# Mutating a minibinder against a Microscilla STAS/SEC14 domain protein

The starting design was a 67-residue minibinder that laid two helices against its target, a STAS/SEC14 domain-containing protein from Microscilla. All structures and binding outcomes described here were computed, not measured.

Target sequence: MVELEYKSDFLEVSYDSENSWIISKWTSSTQHLTVDQYRPEILALAKVFRDHHPFVGSLSLTQDFNFIVDPELQDWVTQQFNDYLPPKSAMVVAAEFISQLSIEQTVQNMETALKYFDNEPEAREWLLGKETKVSKS

Starting binder sequence: METEEERRERRRKRYKENKPEVFEEAEKLYKQLKEALKAAGSEKEVRRAKQYYNILLFALMFELLSS

Here is the predicted structure of the unmutated complex.
């Protein structure tokens, strides 16, 4: 069961209770976003993280995200989520960026991992704990 | 045995201690973005530069929290 938790012109957040995932999608309207409009969106997303913690995974659909987040703003964003991170965070990005990022880019520690994907099906498989099959031949 | 609160406090301490170095790297990424925007010849290239920068910056800051 997937239930809508938050929706604006810029961001849609859902909770998948069967998988225990928070699923977020940023829209192309983000190209017109200001910092004053961005902060409330982040606070809304962080509230969903907090309300469902502990949950298993985050799936972020960012192919259309087009807002520049300077370093100070990104620091503030990061602090809103610090205490509520799930074990796995998958980010889906436009395919052209995967070749530049190395396909196997993963950030891990004892309690969290971040991985980038160029498609949603592979991101979902990783969140479910399936190993990515590297070679069939 | 580390409790969840002890784990959170360790992460906050590491974040605070490493923040100056991480911000130096973040400012380099931001400078690279500005150079890429100057070189961009189309709206598609502008979008690519912004998205690439945001991806790298997020990974940098996430690594600080995680490690």

The binder's first helix ran along the target from I68 to D83, with binder residues F23, A26 and Y30 gathered around target P71. In the second helix, Q51, Y53 and N54 hydrogen-bonded to the backbone of the target loop spanning Q63 to V69. Farther along, binder I55, F58 and F62 covered a hydrophobic surface that included target M91, V93, L114 and Y116.

Each variant was made from the parent, meaning the best design up to that point, and was compared with it.

## 1. Y30R

Bearing the Y30R mutation, the binder was predicted to bind the target far less strongly. In the parent, this first-helix tyrosine rested against target D70 and P71. The variant could not be placed reliably on the target, so its contacts could not be interpreted. A flat aromatic ring probably suited the proline better than a flexible, charged side chain, even with an aspartate nearby.

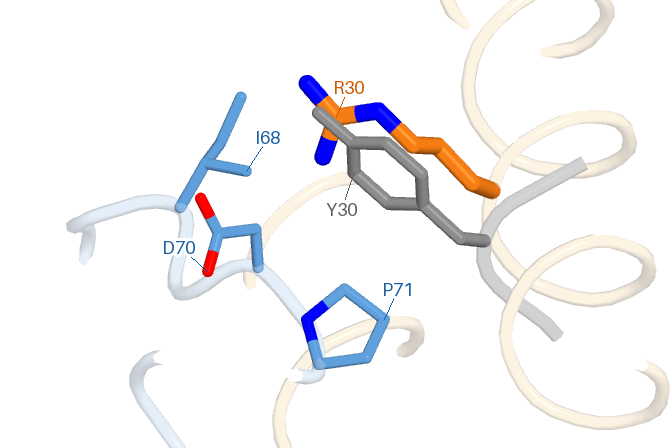
Y30R is shown with the old side chain in gray, the new one in orange, and target I68, D70 and P71 in blue. Here and below, any dashes link polar atoms that lie close in one sampled model; the text follows the consensus of the predictions, so the two can differ.

## 2. I55V

Following I55V, the binder's predicted binding was about as strong as before. In the second helix, I55 touched target V93, F97, L101 and Y116. The shorter valine kept L101 and Y116, including the backbone hydrogen bond to Y116, which may have been enough to anchor the position. Binder R48 also traded a salt bridge with target E96 for a hydrogen bond to Q100. The parent kept I55.

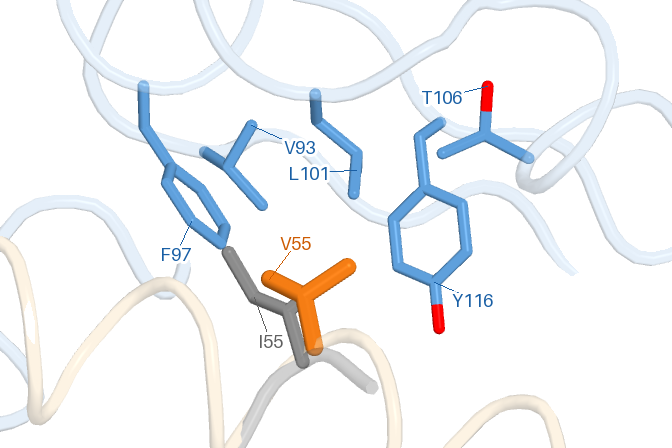
I55V is shown among target V93, F97, L101, T106 and Y116.

## 3. L56Q

L56Q was expected to leave binding essentially as it was. This second-helix leucine only grazed target L101, and glutamine likewise brushed L101 and I103. With so little hydrophobic contact to lose, a polar replacement apparently cost little. It was not carried forward.

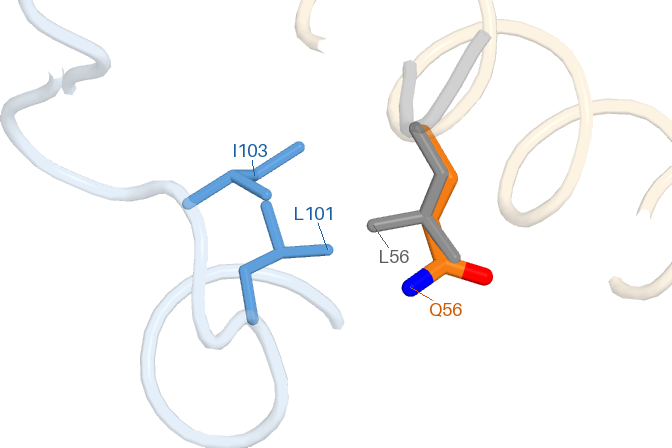
L56Q is shown beside target L101 and I103.

## 4. N54V

In comparison to the parent, the variant carrying N54V showed a loss of predicted affinity. From the second helix, N54 hydrogen-bonded to the backbone of target F67 and V69. Valine lay against target F65 instead, but its side chain cannot form hydrogen bonds. The loss probably came from depriving the loop's backbone of a polar partner.

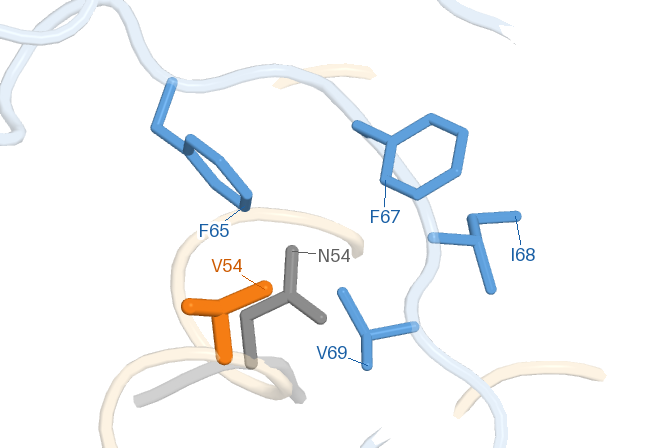
N54V is shown with target F65, F67, I68 and V69.

## 5. R47G

With R47G in place, the binder was predicted to bind with roughly unchanged strength. The second-helix arginine leaned on target N66, which glycine hardly reached. Since the entire side chain could be removed, that contact seemed to contribute little. The parent retained R47.

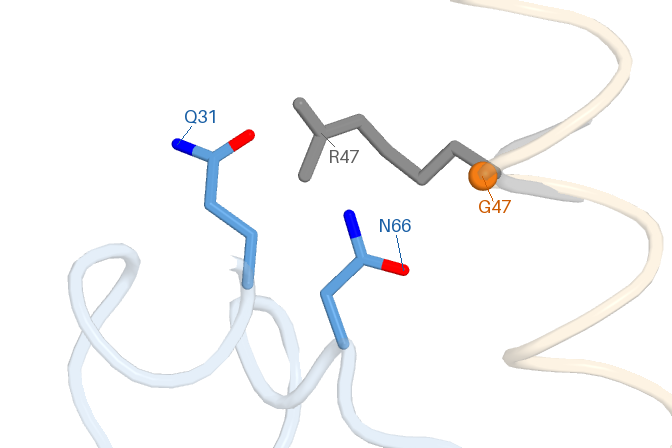
R47G is shown near target Q31 and N66.

## 6. R12M

After R12M, modelled binding remained about the same. The first-helix arginine formed a salt bridge with target D83, whereas methionine only skimmed target N82. Salt bridges often bring little net benefit because both charges must give up contact with water, which may have been the case here. The mutation was not kept.

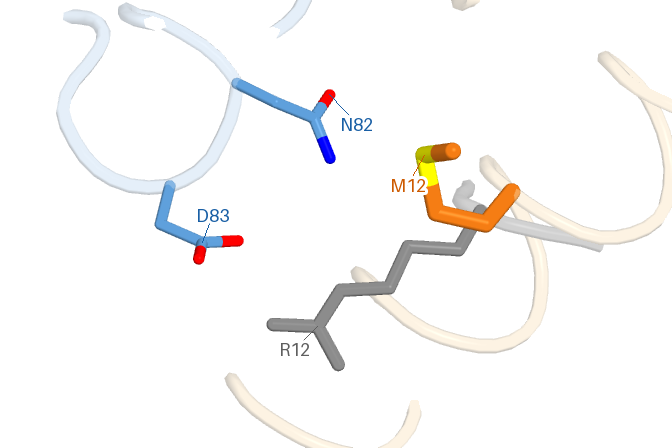
R12M is shown with target N82 and D83.

## 7. L57A

L57A was expected to improve binding, and this variant became the parent. The second-helix leucine pressed against target Q74, while alanine scarcely met it. New contacts appeared nearby: binder E27 with target P71, binder Y53 with target I68, and binder M61 with target T78. One reading is that leucine crowded the interface, and trimming it let its neighbours settle closer.

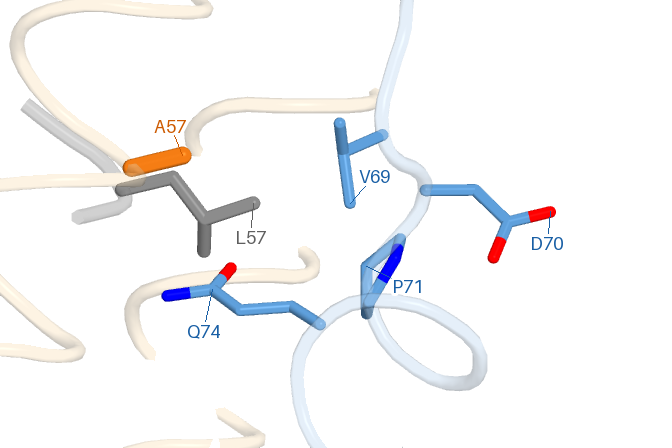
L57A is shown with target V69, D70, P71 and Q74.

## 8. K50D

Relative to the new parent, the K50D variant lost predicted affinity. Both lysine and aspartate contacted target I68 from the second helix, so the contacts alone did not explain the result. Lysine's long hydrocarbon stem may have been a better neighbour for isoleucine than a short carboxylate, and aspartate is also less favourable in a helix.

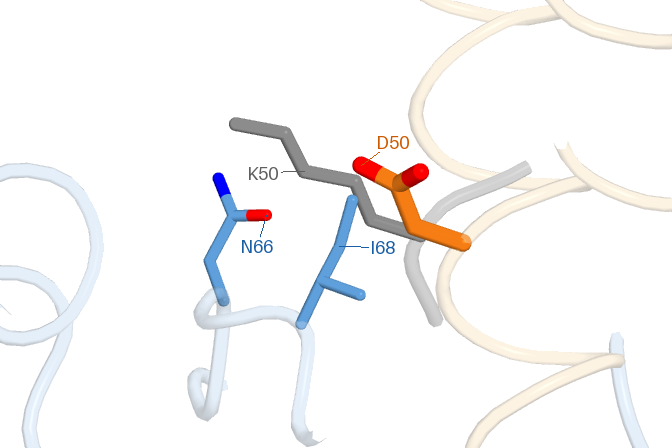
K50D is shown beside target N66 and I68.

## 9. E27R

Carrying E27R, the binder was predicted to bind about as well as its parent. In the first helix, E27 touched target P71. Arginine made only marginal contact there, and binder Y53 lost its contact with target I68. Tolerance of a charge reversal suggested that the charge at this position mattered little. E27 stayed.

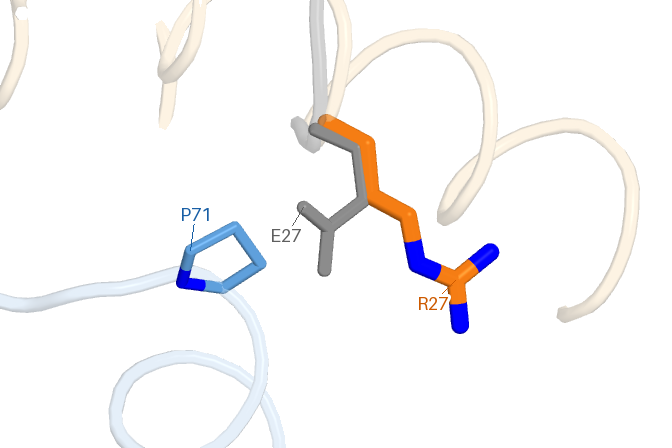
E27R is shown next to target P71.

## 10. A26G

Following A26G, the binder was predicted to bind more weakly. The alanine's methyl group sat against target P71, and glycine left almost no contact. Earlier in the same first helix, binder R7 lost its salt bridge to target E111, and binder R8 no longer lay against target D83. Reduced packing and glycine's tendency to loosen helices could both have contributed.

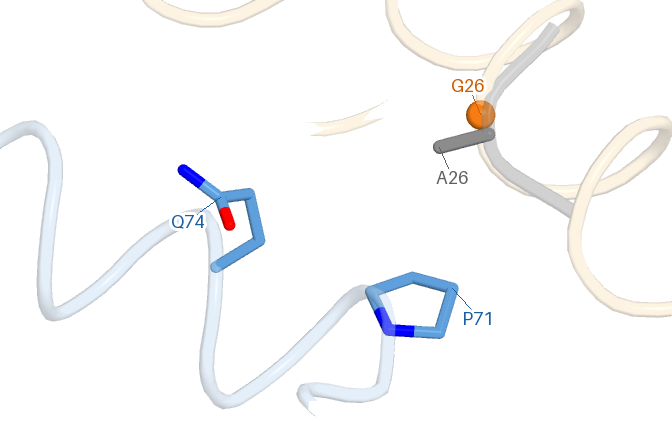
A26G is shown with target P71 and Q74.

## 11. M61Q

M61Q was expected to weaken binding. In the second helix, M61 lay against target Q74 and T78. Glutamine kept the Q74 contact and hydrogen-bonded to T78, while binder L56 and F62 lost packing against target L101 and L85, respectively. The new hydrogen bond apparently did not repay the loss of nonpolar surface.

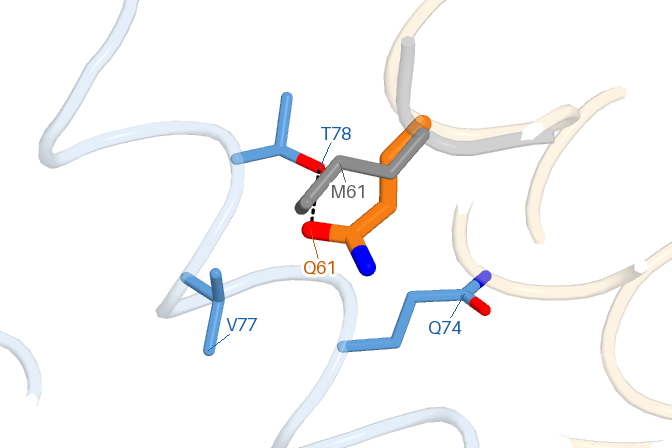
M61Q is shown with target Q74, V77 and T78.

## 12. M61W

Compared with the parent, the M61W variant showed a gain in predicted affinity. Where methionine had touched target Q74 and T78, tryptophan lay on Q74 and D75. Its broad, mostly nonpolar ring plausibly covered this face of the target helix better, as even polar residues offer carbon atoms to pack against. The variant, carrying L57A and M61W, became the parent.

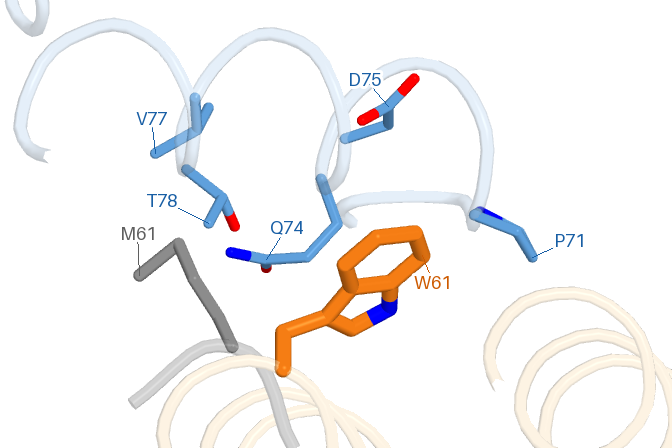
M61W is shown with target P71, Q74, D75, V77 and T78.

## 13. Y52F

Bearing Y52F, the binder had nearly unchanged predicted affinity. The second-helix tyrosine contacted target F97 and Q100, and phenylalanine retained only F97. The hydroxyl group and the Q100 contact therefore seemed dispensable while the ring remained. The parent kept Y52.

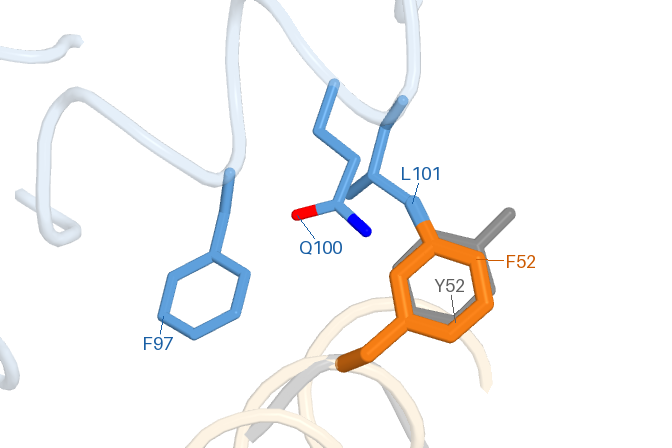
Y52F is shown near target F97, Q100 and L101.

## 14. F23Q

Following F23Q, computed binding was about as strong as before. The first-helix phenylalanine spread across target P71, E72 and D75, whereas glutamine merely brushed E72. The contacts did not clearly explain this tolerance, though new packing of binder K19 on target D75 and binder F62 on target V107 may have compensated. The mutation was not adopted.

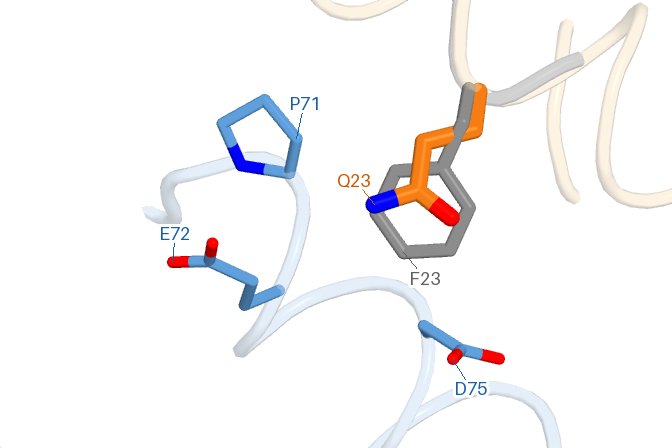
F23Q is shown with target P71, E72 and D75.

## 15. W61R

W61R was expected to weaken binding greatly. Like tryptophan, arginine contacted target Q74 and D75, and it also reached T78 and hydrogen-bonded to the backbone of P71. Binder F23 lost its contact with target D75. Taken with M61Q, the result suggested that burying a strongly polar group at position 61 cost more than a hydrogen bond returned.

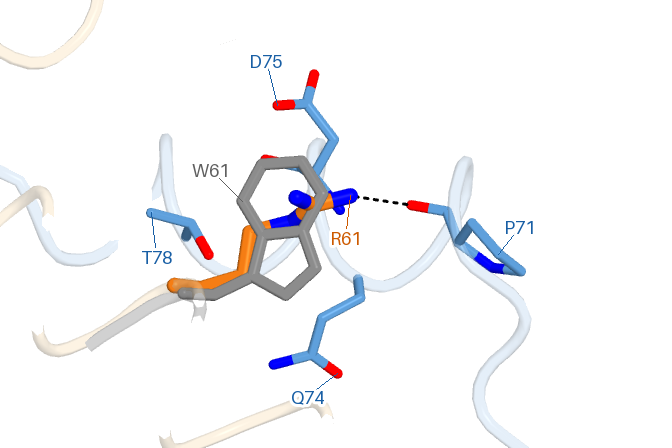
W61R is shown with target P71, Q74, D75 and T78.

## 16. A26T

In comparison to the parent, the binder carrying A26T gained predicted affinity, and the mutation was kept. Threonine, like alanine, sat against target P71. Binder K19 gained packing on target D75 and binder W61 on target T78, although binder F23 lost D75 and binder R10 lost a salt bridge to target E111. Together with A26G, this suggested that a little more bulk fitted the space beside the proline. Binder E2 also no longer sat near the like-charged target E111, which may have helped.

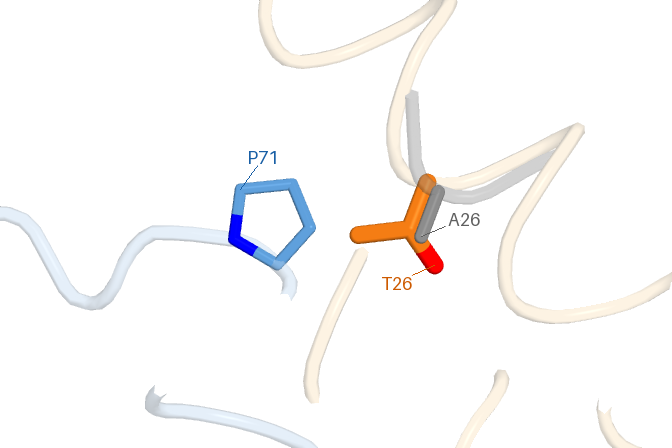
A26T is shown beside target P71.

## The final design and what the target favoured

The best design combined A26T, L57A and M61W, and was predicted to bind far better than the starting design, with a confidently modelled interface.

Final binder sequence: METEEERRERRRKRYKENKPEVFEETEKLYKQLKEALKAAGSEKEVRRAKQYYNILAFALWFELLSS

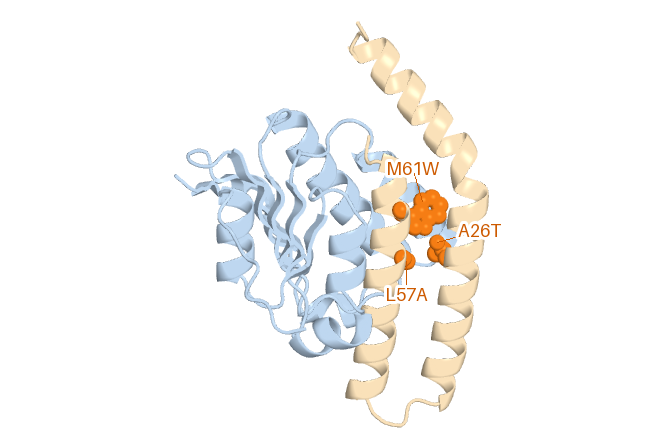
The final complex is shown with the target in pale blue, the binder in pale orange, and the mutated side chains T26, A57 and W61 as orange spheres.

The predictions favoured a close fit around the target helix from P71 to T78. On the binder, that meant tyrosine at 30, a modest side chain such as threonine at 26, a small one at 57 and a large, mostly nonpolar ring at 61. Along the adjoining target loop, they favoured binder N54 for its hydrogen bonds to the backbone, and binder K50 beside target I68. Binder I55, F58 and F62 continued to cover the hydrophobic surface, although only I55 was varied, and it tolerated valine.

Binder positions 12, 23, 27, 47, 52 and 56 each accepted the replacement tried. The predictions argued against arginine at 30, glycine at 26, aspartate at 50, valine at 54, and glutamine or arginine at 61, even though both of those side chains added a hydrogen bond.